# A helical minibinder for Golgi SNAP receptor complex member 1

The target is Golgi SNAP receptor complex member 1 from Mesangiospermae, possibly a single domain of it: MTDSNLELQESGWEELRREARKIEGDLDVKLSSYAKLGARFTQGGYVESGSPSVSRSWKSMEMEIQSLLEKLLDINDSMSRCAASATPATSVTQKLARHRDILHEFTQYMEINNLCIVVARIC

The starting binder has 89 residues: NEEEEEEIEEEIRKINEQFDNFEPQLEVFEPLVEQLQKKIEERNSDEDDDEVPPEIESILSQLAKIAAELFSVFEEARKIRRKRRRIFE

In silico complex, binder last:
Amino acid sequence: MTDSNLELQESGWEELRREARKIEGDLDVKLSSYAKLGARFTQGGYVESGSPSVSRSWKSMEMEIQSLLEKLLDINDSMSRCAASATPATSVTQKLARHRDILHEFTQYMEINNLCIVVARIC
Amino acid sequence: NEEEEEEIEEEIRKINEQFDNFEPQLEVFEPLVEQLQKKIEERNSDEDDDEVPPEIESILSQLAKIAAELFSVFEEARKIRRKRRRIFE
Repeated sequence: MTDSNLELQESGWEELRREARKIEGDLDVKLSSYAKLGARFTQGGYVESGSPSVSRSWKSMEMEIQSLLEKLLDINDSMSRCAASATPATSVTQKLARHRDILHEFTQYMEINNLCIVVARIC
Repeated sequence: NEEEEEEIEEEIRKINEQFDNFEPQLEVFEPLVEQLQKKIEERNSDEDDDEVPPEIESILSQLAKIAAELFSVFEEARKIRRKRRRIFE
């Protein structure tokens, strides 16, 4: 009998997954807050958003979110390596795919938010 | 609970389908931002207080519509992720 789950536990799979879920939760909150700053242009016209204090707030949130996204990407790559070095069960493959989907969704959402902030600064 | 798990998985599948539709919208969004930037720069030296030109207003309306759709989908996904964390922690 070959038990690939024991190999995954020895490779730190569970710790990586726990860390990914923690960062995903943090990103859920921060991206939602970031989107509120960018969405101001949707109120029907030009909005002056180039003030120094508003620009600092967006830049600080942008940097924090970008750092978290980079860390989450690294964790996802590490999880993929752990799964690839074992013969993982279907449930492990599905969980890995789920984390990749979430990272992709966060990345797309960040791209849109960054563009919305460009629009808000133009206006 | 298996019933809650299955409902959450179905909700996740529906949200993933909506995210799959985002890429065409991004392809429209980015050029519109570039068009807006150029049109604003063309007016910069005049500093006229006249009404917003219709073409700029149209671009902003399109951008707002796309952004609102994406924000709505992300907020729904956020609710599902929070529900899943409560159940599986």

The binder lays two helices along a helical face of the target. The first follows target Arg98 and Glu105 to a hydrophobic strip of Ile112, Leu115, Val119 and Ile122. The second runs back past target Thr42, Ala35 and Tyr109 to a polar patch around Ser32 and Asp28. All structures and binding outcomes here are predictions, and none has been measured.

Each step modifies the best design so far. Substitutions are always in the binder, and three-letter residues are the target's unless marked as the binder's.

## The binder's tip and central contacts

Step 1 changes glutamate 2 to proline and glutamate 5 to isoleucine, where neither has a steady target contact. The pair is computed to be favorable and is kept. The new residues also stay clear of the target, while binder Phe22 gains Gln108 and Ile112 and binder Glu9 loses its salt bridge to Arg98. Any benefit is probably indirect.

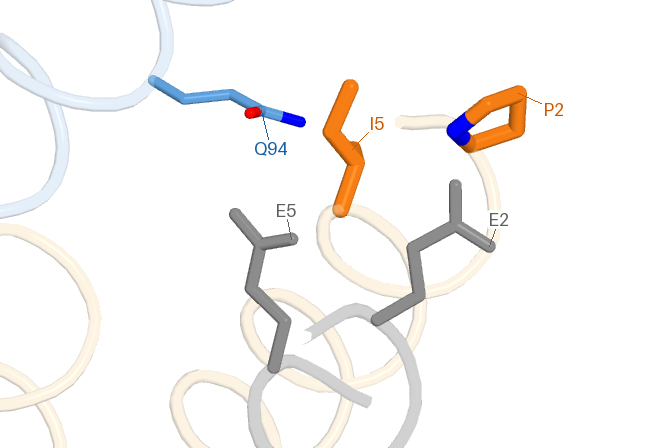
Glutamate 2 to proline and glutamate 5 to isoleucine near Gln94, old binder overlaid on the new pose, with old side chains gray, new ones orange and target residues blue. Dashes in these pictures mark polar contacts in a single prediction; the text counts only contacts that most of the models share.

Step 2 takes phenylalanine 29 to leucine and arginine 78 to phenylalanine. The ring rests on Ile112, Leu115 and Cys116, and the arginine bonds to Asp28 and Ser32. This is computed to be strongly unfavorable, leaving no reliable binding position. Lost hydrophobic coverage, lost charge pairing or both could be responsible.

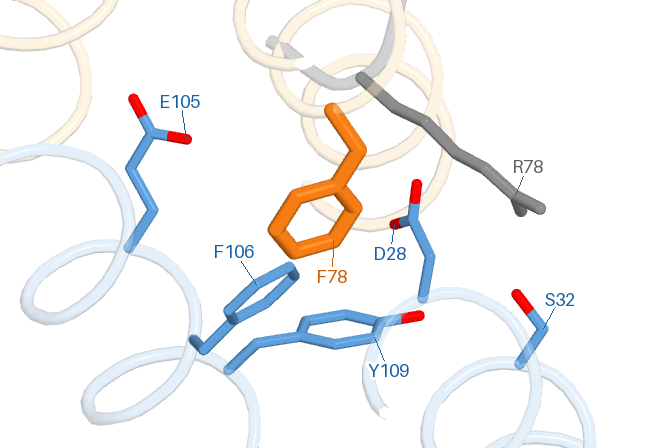
Arginine 78 to phenylalanine, overlaid on the earlier pose, with Asp28 and Ser32.

Step 3 combines phenylalanine 29 to asparagine, on that same patch, with arginine 82 to lysine and phenylalanine 88 to serine. The arginine has no steady partner, and phenylalanine 88 grazes Arg21 and Lys95. The outcome is computed to be very unfavorable, and the binder cannot be placed reliably. A small polar amide facing hydrophobic residues is the likeliest cause.

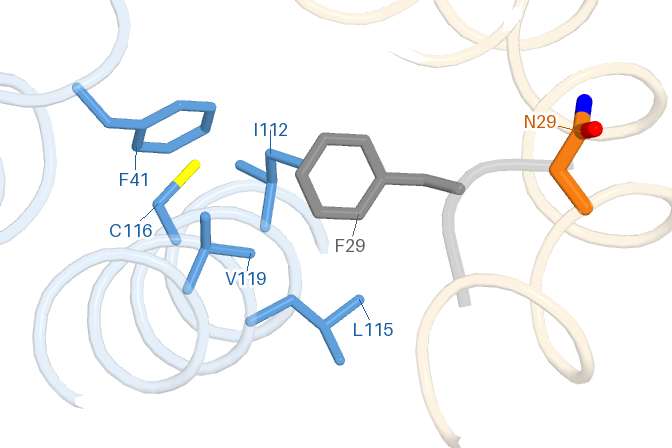
Phenylalanine 29 to asparagine, overlaid on the earlier pose, with Ile112, Leu115 and Cys116.

In step 4, glutamate 23 to aspartate shortens a residue that brushes Gln108, and leucine 63 to alanine trims one lying against Phe41 and Val119. Together they are computed to be strongly unfavorable, with no dependable docking. Alanine may leave a hollow in the interface.

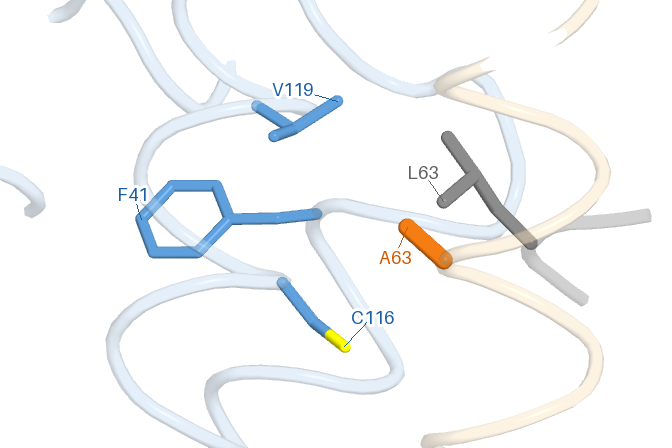
Leucine 63 to alanine, with Phe41, Cys116 and Val119.

## The charged end around Asp28 and Arg98

Step 5 makes leucine 70 to phenylalanine against Ile112, arginine 78 to glutamate at the Asp28 salt bridge, and arginine 85 to methionine near the like-charged Arg21. The set is computed to be highly unfavorable. The ring adds Tyr109 and the methionine reaches Glu24, but the glutamate now sits beside Asp28, where repulsion plausibly outweighs those gains.

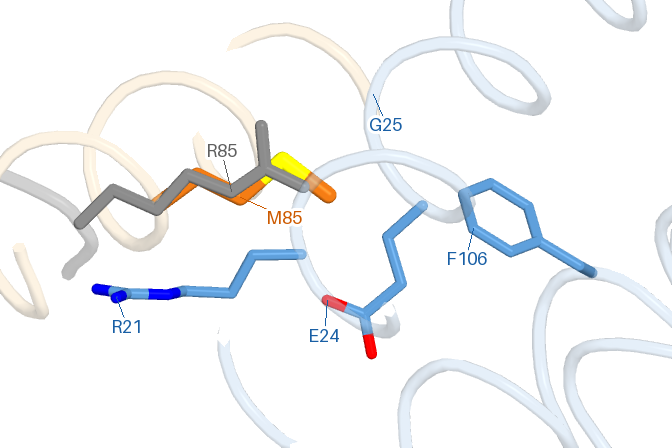
Arginine 85 to methionine, with Arg21 and Glu24.

Step 6 pairs glutamate 17 to alanine, away from any steady contact, with arginine 84 to isoleucine, where the arginine leans on Arg98. The effect is computed to be roughly neutral, and neither is kept. Isoleucine only skims Arg98, so relief of repulsion may be offset by lost packing.

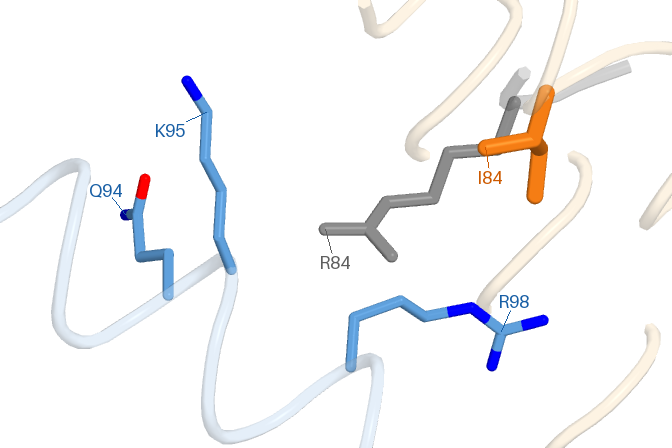
Arginine 84 to isoleucine, with Gln94, Lys95 and Arg98.

Step 7 repeats arginine 84 to isoleucine beside Arg98, adding phenylalanine 22 to isoleucine and phenylalanine 88 to glutamine. The first ring touches Gln108 and Ile112, and the second grazes Arg21 and Lys95. This combination is computed to be favorable, and all three carry forward. Neither isoleucine holds a target contact, but the glutamine hydrogen-bonds to Arg21 and binder Arg85 gains a salt bridge to Asp28. Better polar pairing may explain the gain, though no substitution can be credited alone.

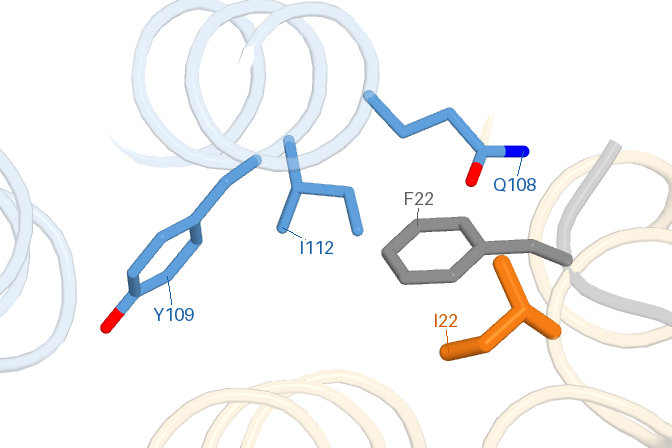
Phenylalanine 22 to isoleucine, with Gln108, Tyr109 and Ile112.

## The middle of the interface

Step 8 changes glutamate 30 to lysine, against Leu115, and leucine 70 to isoleucine, against Ile112. The result is computed to be favorable and becomes the best design so far. Both contacts survive, and the lysine adds a salt bridge to Glu111. Its long chain can cover a hydrophobic residue while the tip reaches an acid, a likely advantage, although the isoleucine may contribute.

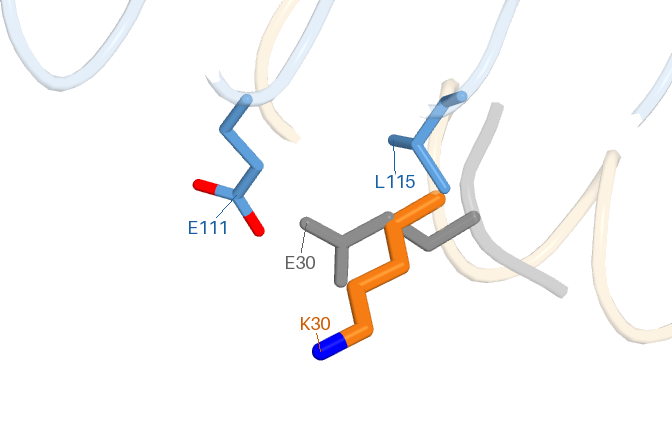
Glutamate 30 to lysine, with Glu111 and Leu115.

Step 9 tries isoleucine 8 to valine, with no steady partner, and alanine 67 to leucine, where the methyl lightly meets Thr42 and Cys116. These are computed to be strongly unfavorable. Leucine contacts Cys116, but binder Phe29 loses that residue and binder Lys30 slips off Leu115, suggesting that the added bulk displaces its neighbors.

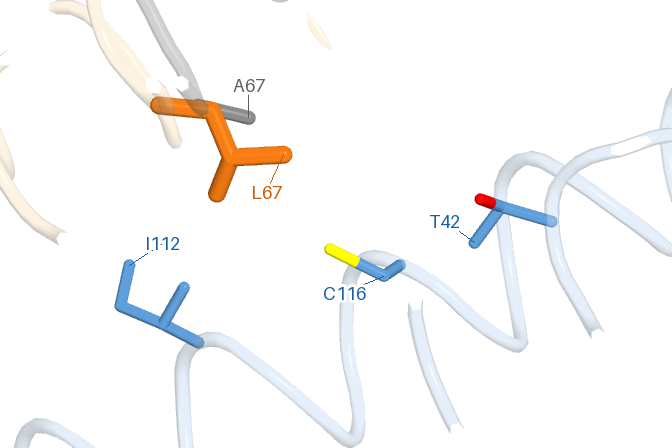
Alanine 67 to leucine, with Thr42, Ile112 and Cys116.

Step 10 brings isoleucine 70 to valine, phenylalanine 74 to leucine and arginine 78 to leucine. The originals contact Ile112, the Glu105 and Tyr109 pair, and Asp28, respectively. The trio is computed to be very unfavorable, and the binder's placement becomes uncertain. Shrinking three contacting residues probably removes too much surface.

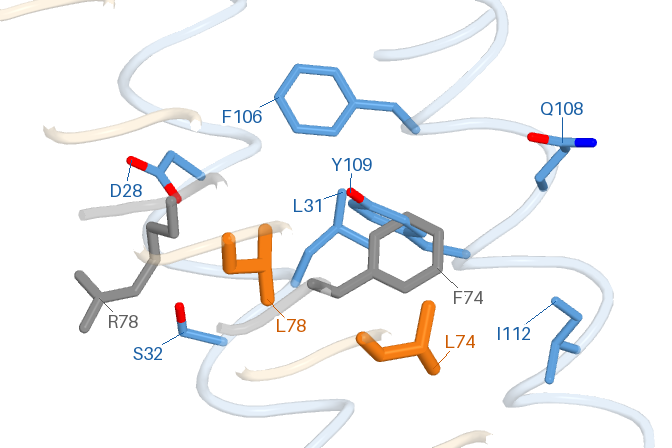
Phenylalanine 74 to leucine and arginine 78 to leucine, with Asp28, Ser32 and Tyr109.

In step 11, leucine 26 to isoleucine alters a contact with Gln108 and Ile112, and arginine 85 to glutamate reverses a charge paired with Asp28. The variant is computed to be about equivalent and is set aside. Isoleucine retains only Gln108, while glutamate pairs with Arg21, so one salt bridge may stand in for another.

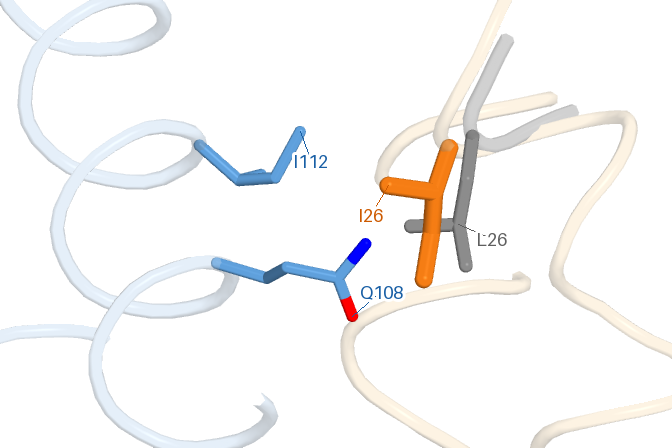
Leucine 26 to isoleucine, with Gln108 and Ile112.

## Along the hydrophobic strip

Step 12 introduces leucine 36 to methionine, over Val119 and Ile122, and alanine 64 to leucine, against Thr42. The change is computed to be highly unfavorable. Methionine makes only glancing contact, leucine has no steady partner, and binder Phe71 leaves Ala35 and Ala39. The larger residue at 64 may keep the helices from seating closely.

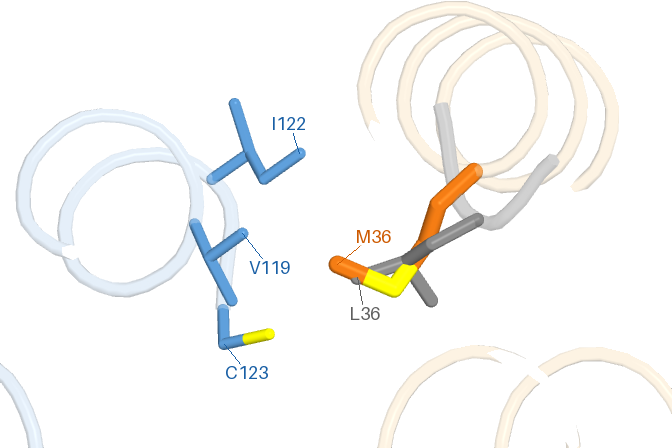
Leucine 36 to methionine, with Val119, Ile122 and Cys123.

Step 13 enlarges two residues: valine 33 to isoleucine, on Leu115 and Val119, and alanine 64 to asparagine, on Thr42. This is computed to be unfavorable. Both keep their partners and asparagine adds Phe41, yet binder Phe29 loses Cys116 and binder Leu36 loses Val119. Crowding is again plausible.

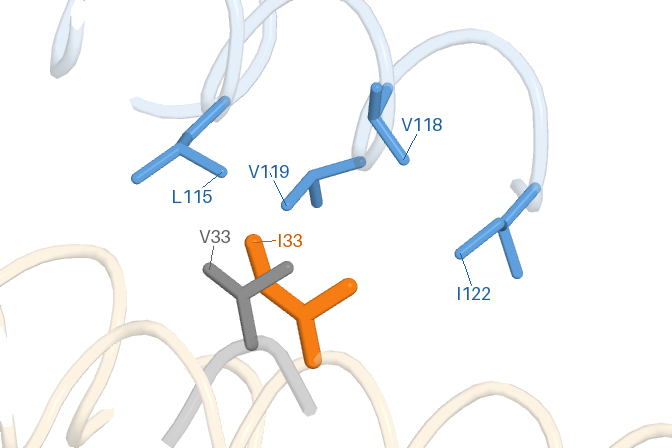
Valine 33 to isoleucine, with Leu115 and Val119.

Step 14 joins isoleucine 8 to valine, phenylalanine 19 to histidine and arginine 85 to glutamate. The isoleucine lacks a steady contact, the ring lies on Glu105, and the arginine pairs with Asp28. The outcome is computed to be unfavorable. Histidine keeps Glu105, but this time the glutamate only brushes Arg21, so an unreplaced salt bridge may be part of the cost.

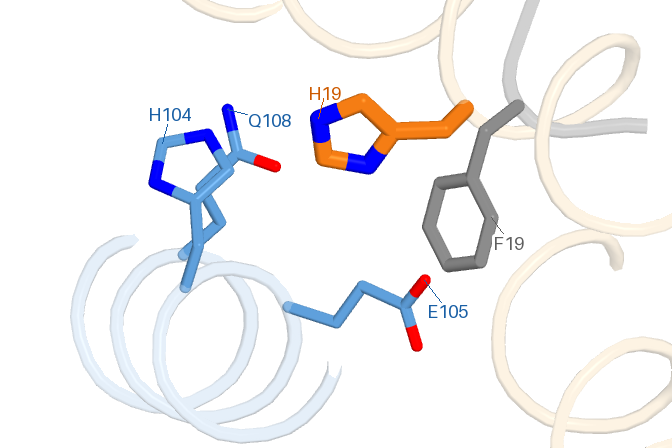
Phenylalanine 19 to histidine, with His104, Glu105 and Gln108.

Step 15 makes isoleucine 15 to glutamine, phenylalanine 29 to isoleucine and leucine 36 to valine. Isoleucine 15 skims Arg98 and Glu105, the ring covers Ile112, Leu115 and Cys116, and the leucine covers Val119 and Ile122. These are computed to be strongly unfavorable. Of the three, only position 29 still touches the target, faintly at Leu115. The shorter side chains apparently cannot reach across the strip.

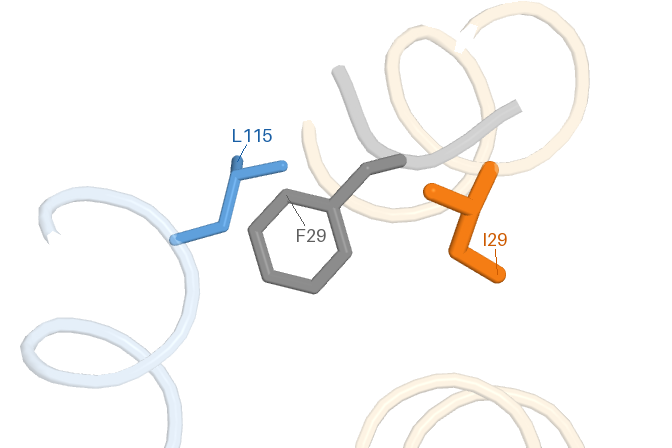
Phenylalanine 29 to isoleucine near Leu115, old binder overlaid on the new pose.

Step 16 takes valine 33 to tyrosine, on Leu115 and Val119, and arginine 78 to histidine, on Asp28. The pair is computed to be very unfavorable and yields no trustworthy complex. Tyrosine may be too large, while histidine lacks arginine's reach and dependable charge.

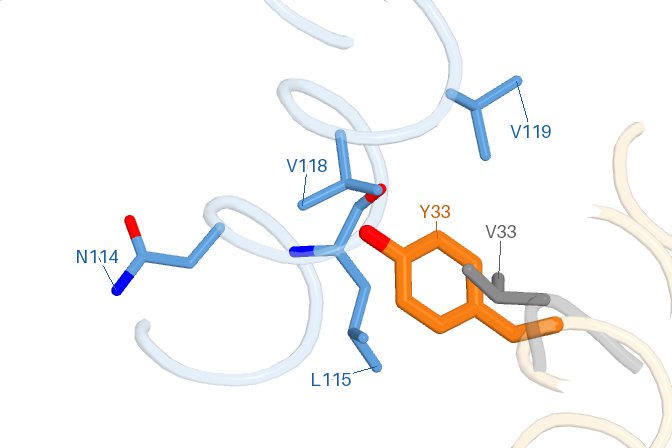
Valine 33 to tyrosine, overlaid on the earlier pose, with Leu115, Val118 and Val119.

## The face around Tyr109 and its flanks

Step 17 combines leucine 26 to phenylalanine, phenylalanine 71 to methionine and arginine 78 to glycine. The leucine touches Gln108 and Ile112, the ring spans Ala35, Gly38, Ala39, Tyr109 and Cys116, and the arginine meets Asp28. This is computed to be unfavorable. Position 26 keeps its partners, methionine holds Ala39 and Cys116 and adds Asn113, and glycine hardly reaches Asp28. Narrower coverage and glycine's poor helix propensity could both matter.

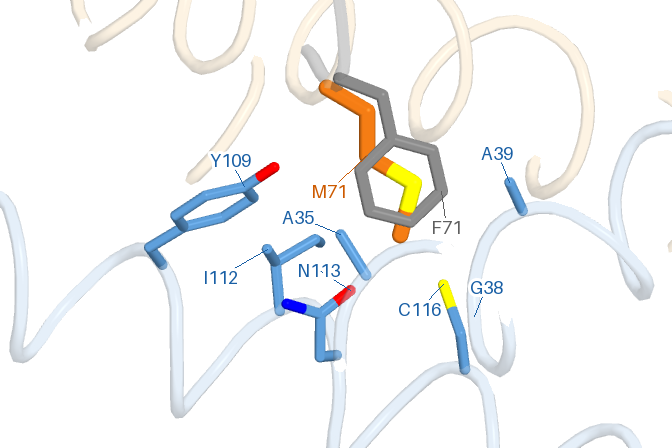
Phenylalanine 71 to methionine, with Ala35, Ala39, Tyr109 and Cys116.

Step 18 changes isoleucine 40 to leucine, against Ile122, and phenylalanine 74 to glutamine, against Glu105 and Tyr109. The result is computed to be highly unfavorable. Leucine keeps Ile122 and glutamine keeps Tyr109, but binder Phe71 loses Tyr109 and binder Phe29 loses Ile112. The ring at 74 may organize the surrounding packing.

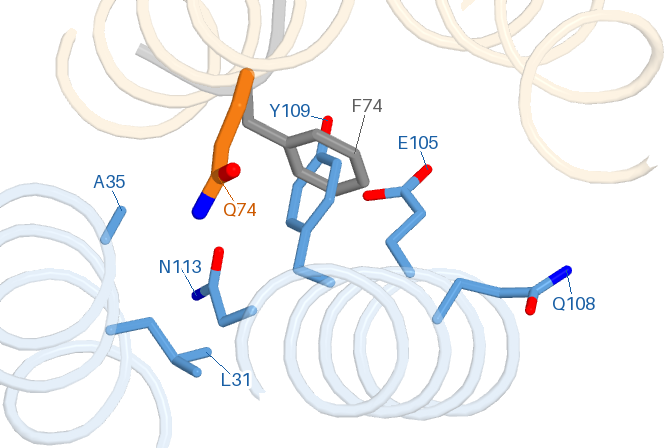
Phenylalanine 74 to glutamine, with Glu105 and Tyr109.

Step 19 tries alanine 64 to aspartate, glutamate 75 to alanine and arginine 85 to glutamate. The originals touch Thr42, hydrogen-bond to Ser32 and pair with Asp28, respectively. The set is computed to be strongly unfavorable, with no settled binding position. Since glutamate 85 is tolerated in step 11, a confined charge at 64 or the missing hydrogen bond seems more suspect.

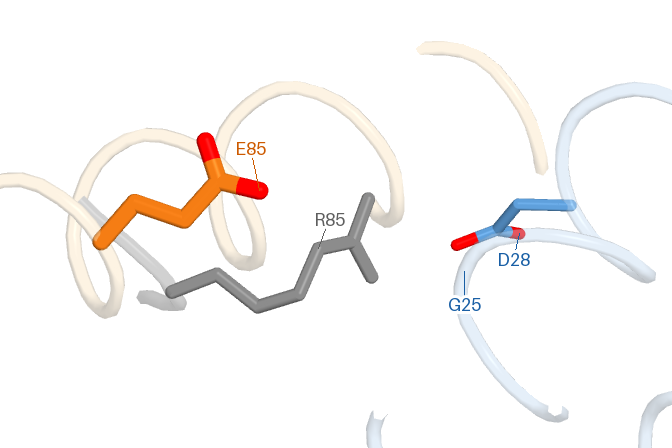
Arginine 85 to glutamate, overlaid on the earlier pose, with Gly25 and Asp28.

## The whole interface

The best design overall comes from step 8 and carries the substitutions of steps 1, 7 and 8: NPEEIEEIEEEIRKINEQFDNIEPQLEVFKPLVEQLQKKIEERNSDEDDDEVPPEIESILSQLAKIAAEIFSVFEEARKIRRKIRRIQE

It is computed to be far more favorable than the start, with a confidently predicted interface.

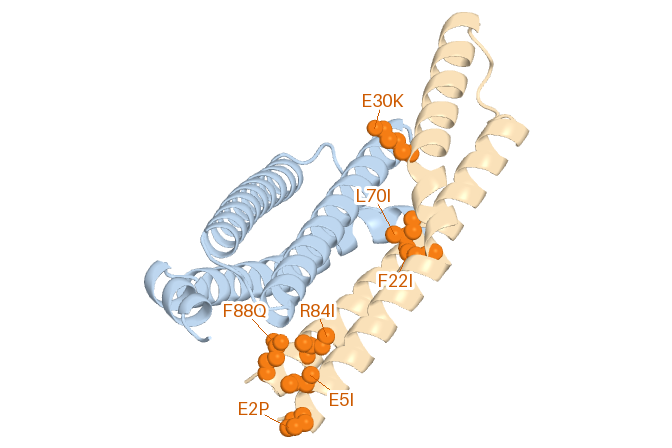
The final complex, target pale blue and binder pale orange, with side chains that differ from the start as orange spheres.

Because substitutions come in groups, preferences at single positions remain inferences. The predictions favor broad aromatic rings at binder Phe29, over Ile112, Leu115 and Cys116, and at binder Phe71 and Phe74, around Tyr109. Aliphatic side chains at binder Val33, Leu36, Ile40, Leu63 and Ile70 complete the cover of the hydrophobic strip, while binder Ala64 and Ala67 appear to need to stay small.

At the edges, the predictions favor long positive side chains: binder Lys30 for Glu111, and binder Arg78, Arg81 and Arg85 around Asp28, with position 85 seemingly more adaptable than 78. Binder Glu75 supplies a hydrogen bond to Ser32. The changes to avoid are shrinking the central rings or making them polar, adding bulk at binder positions 33, 64 or 67, and placing an acid at binder position 78, beside the target's Asp28.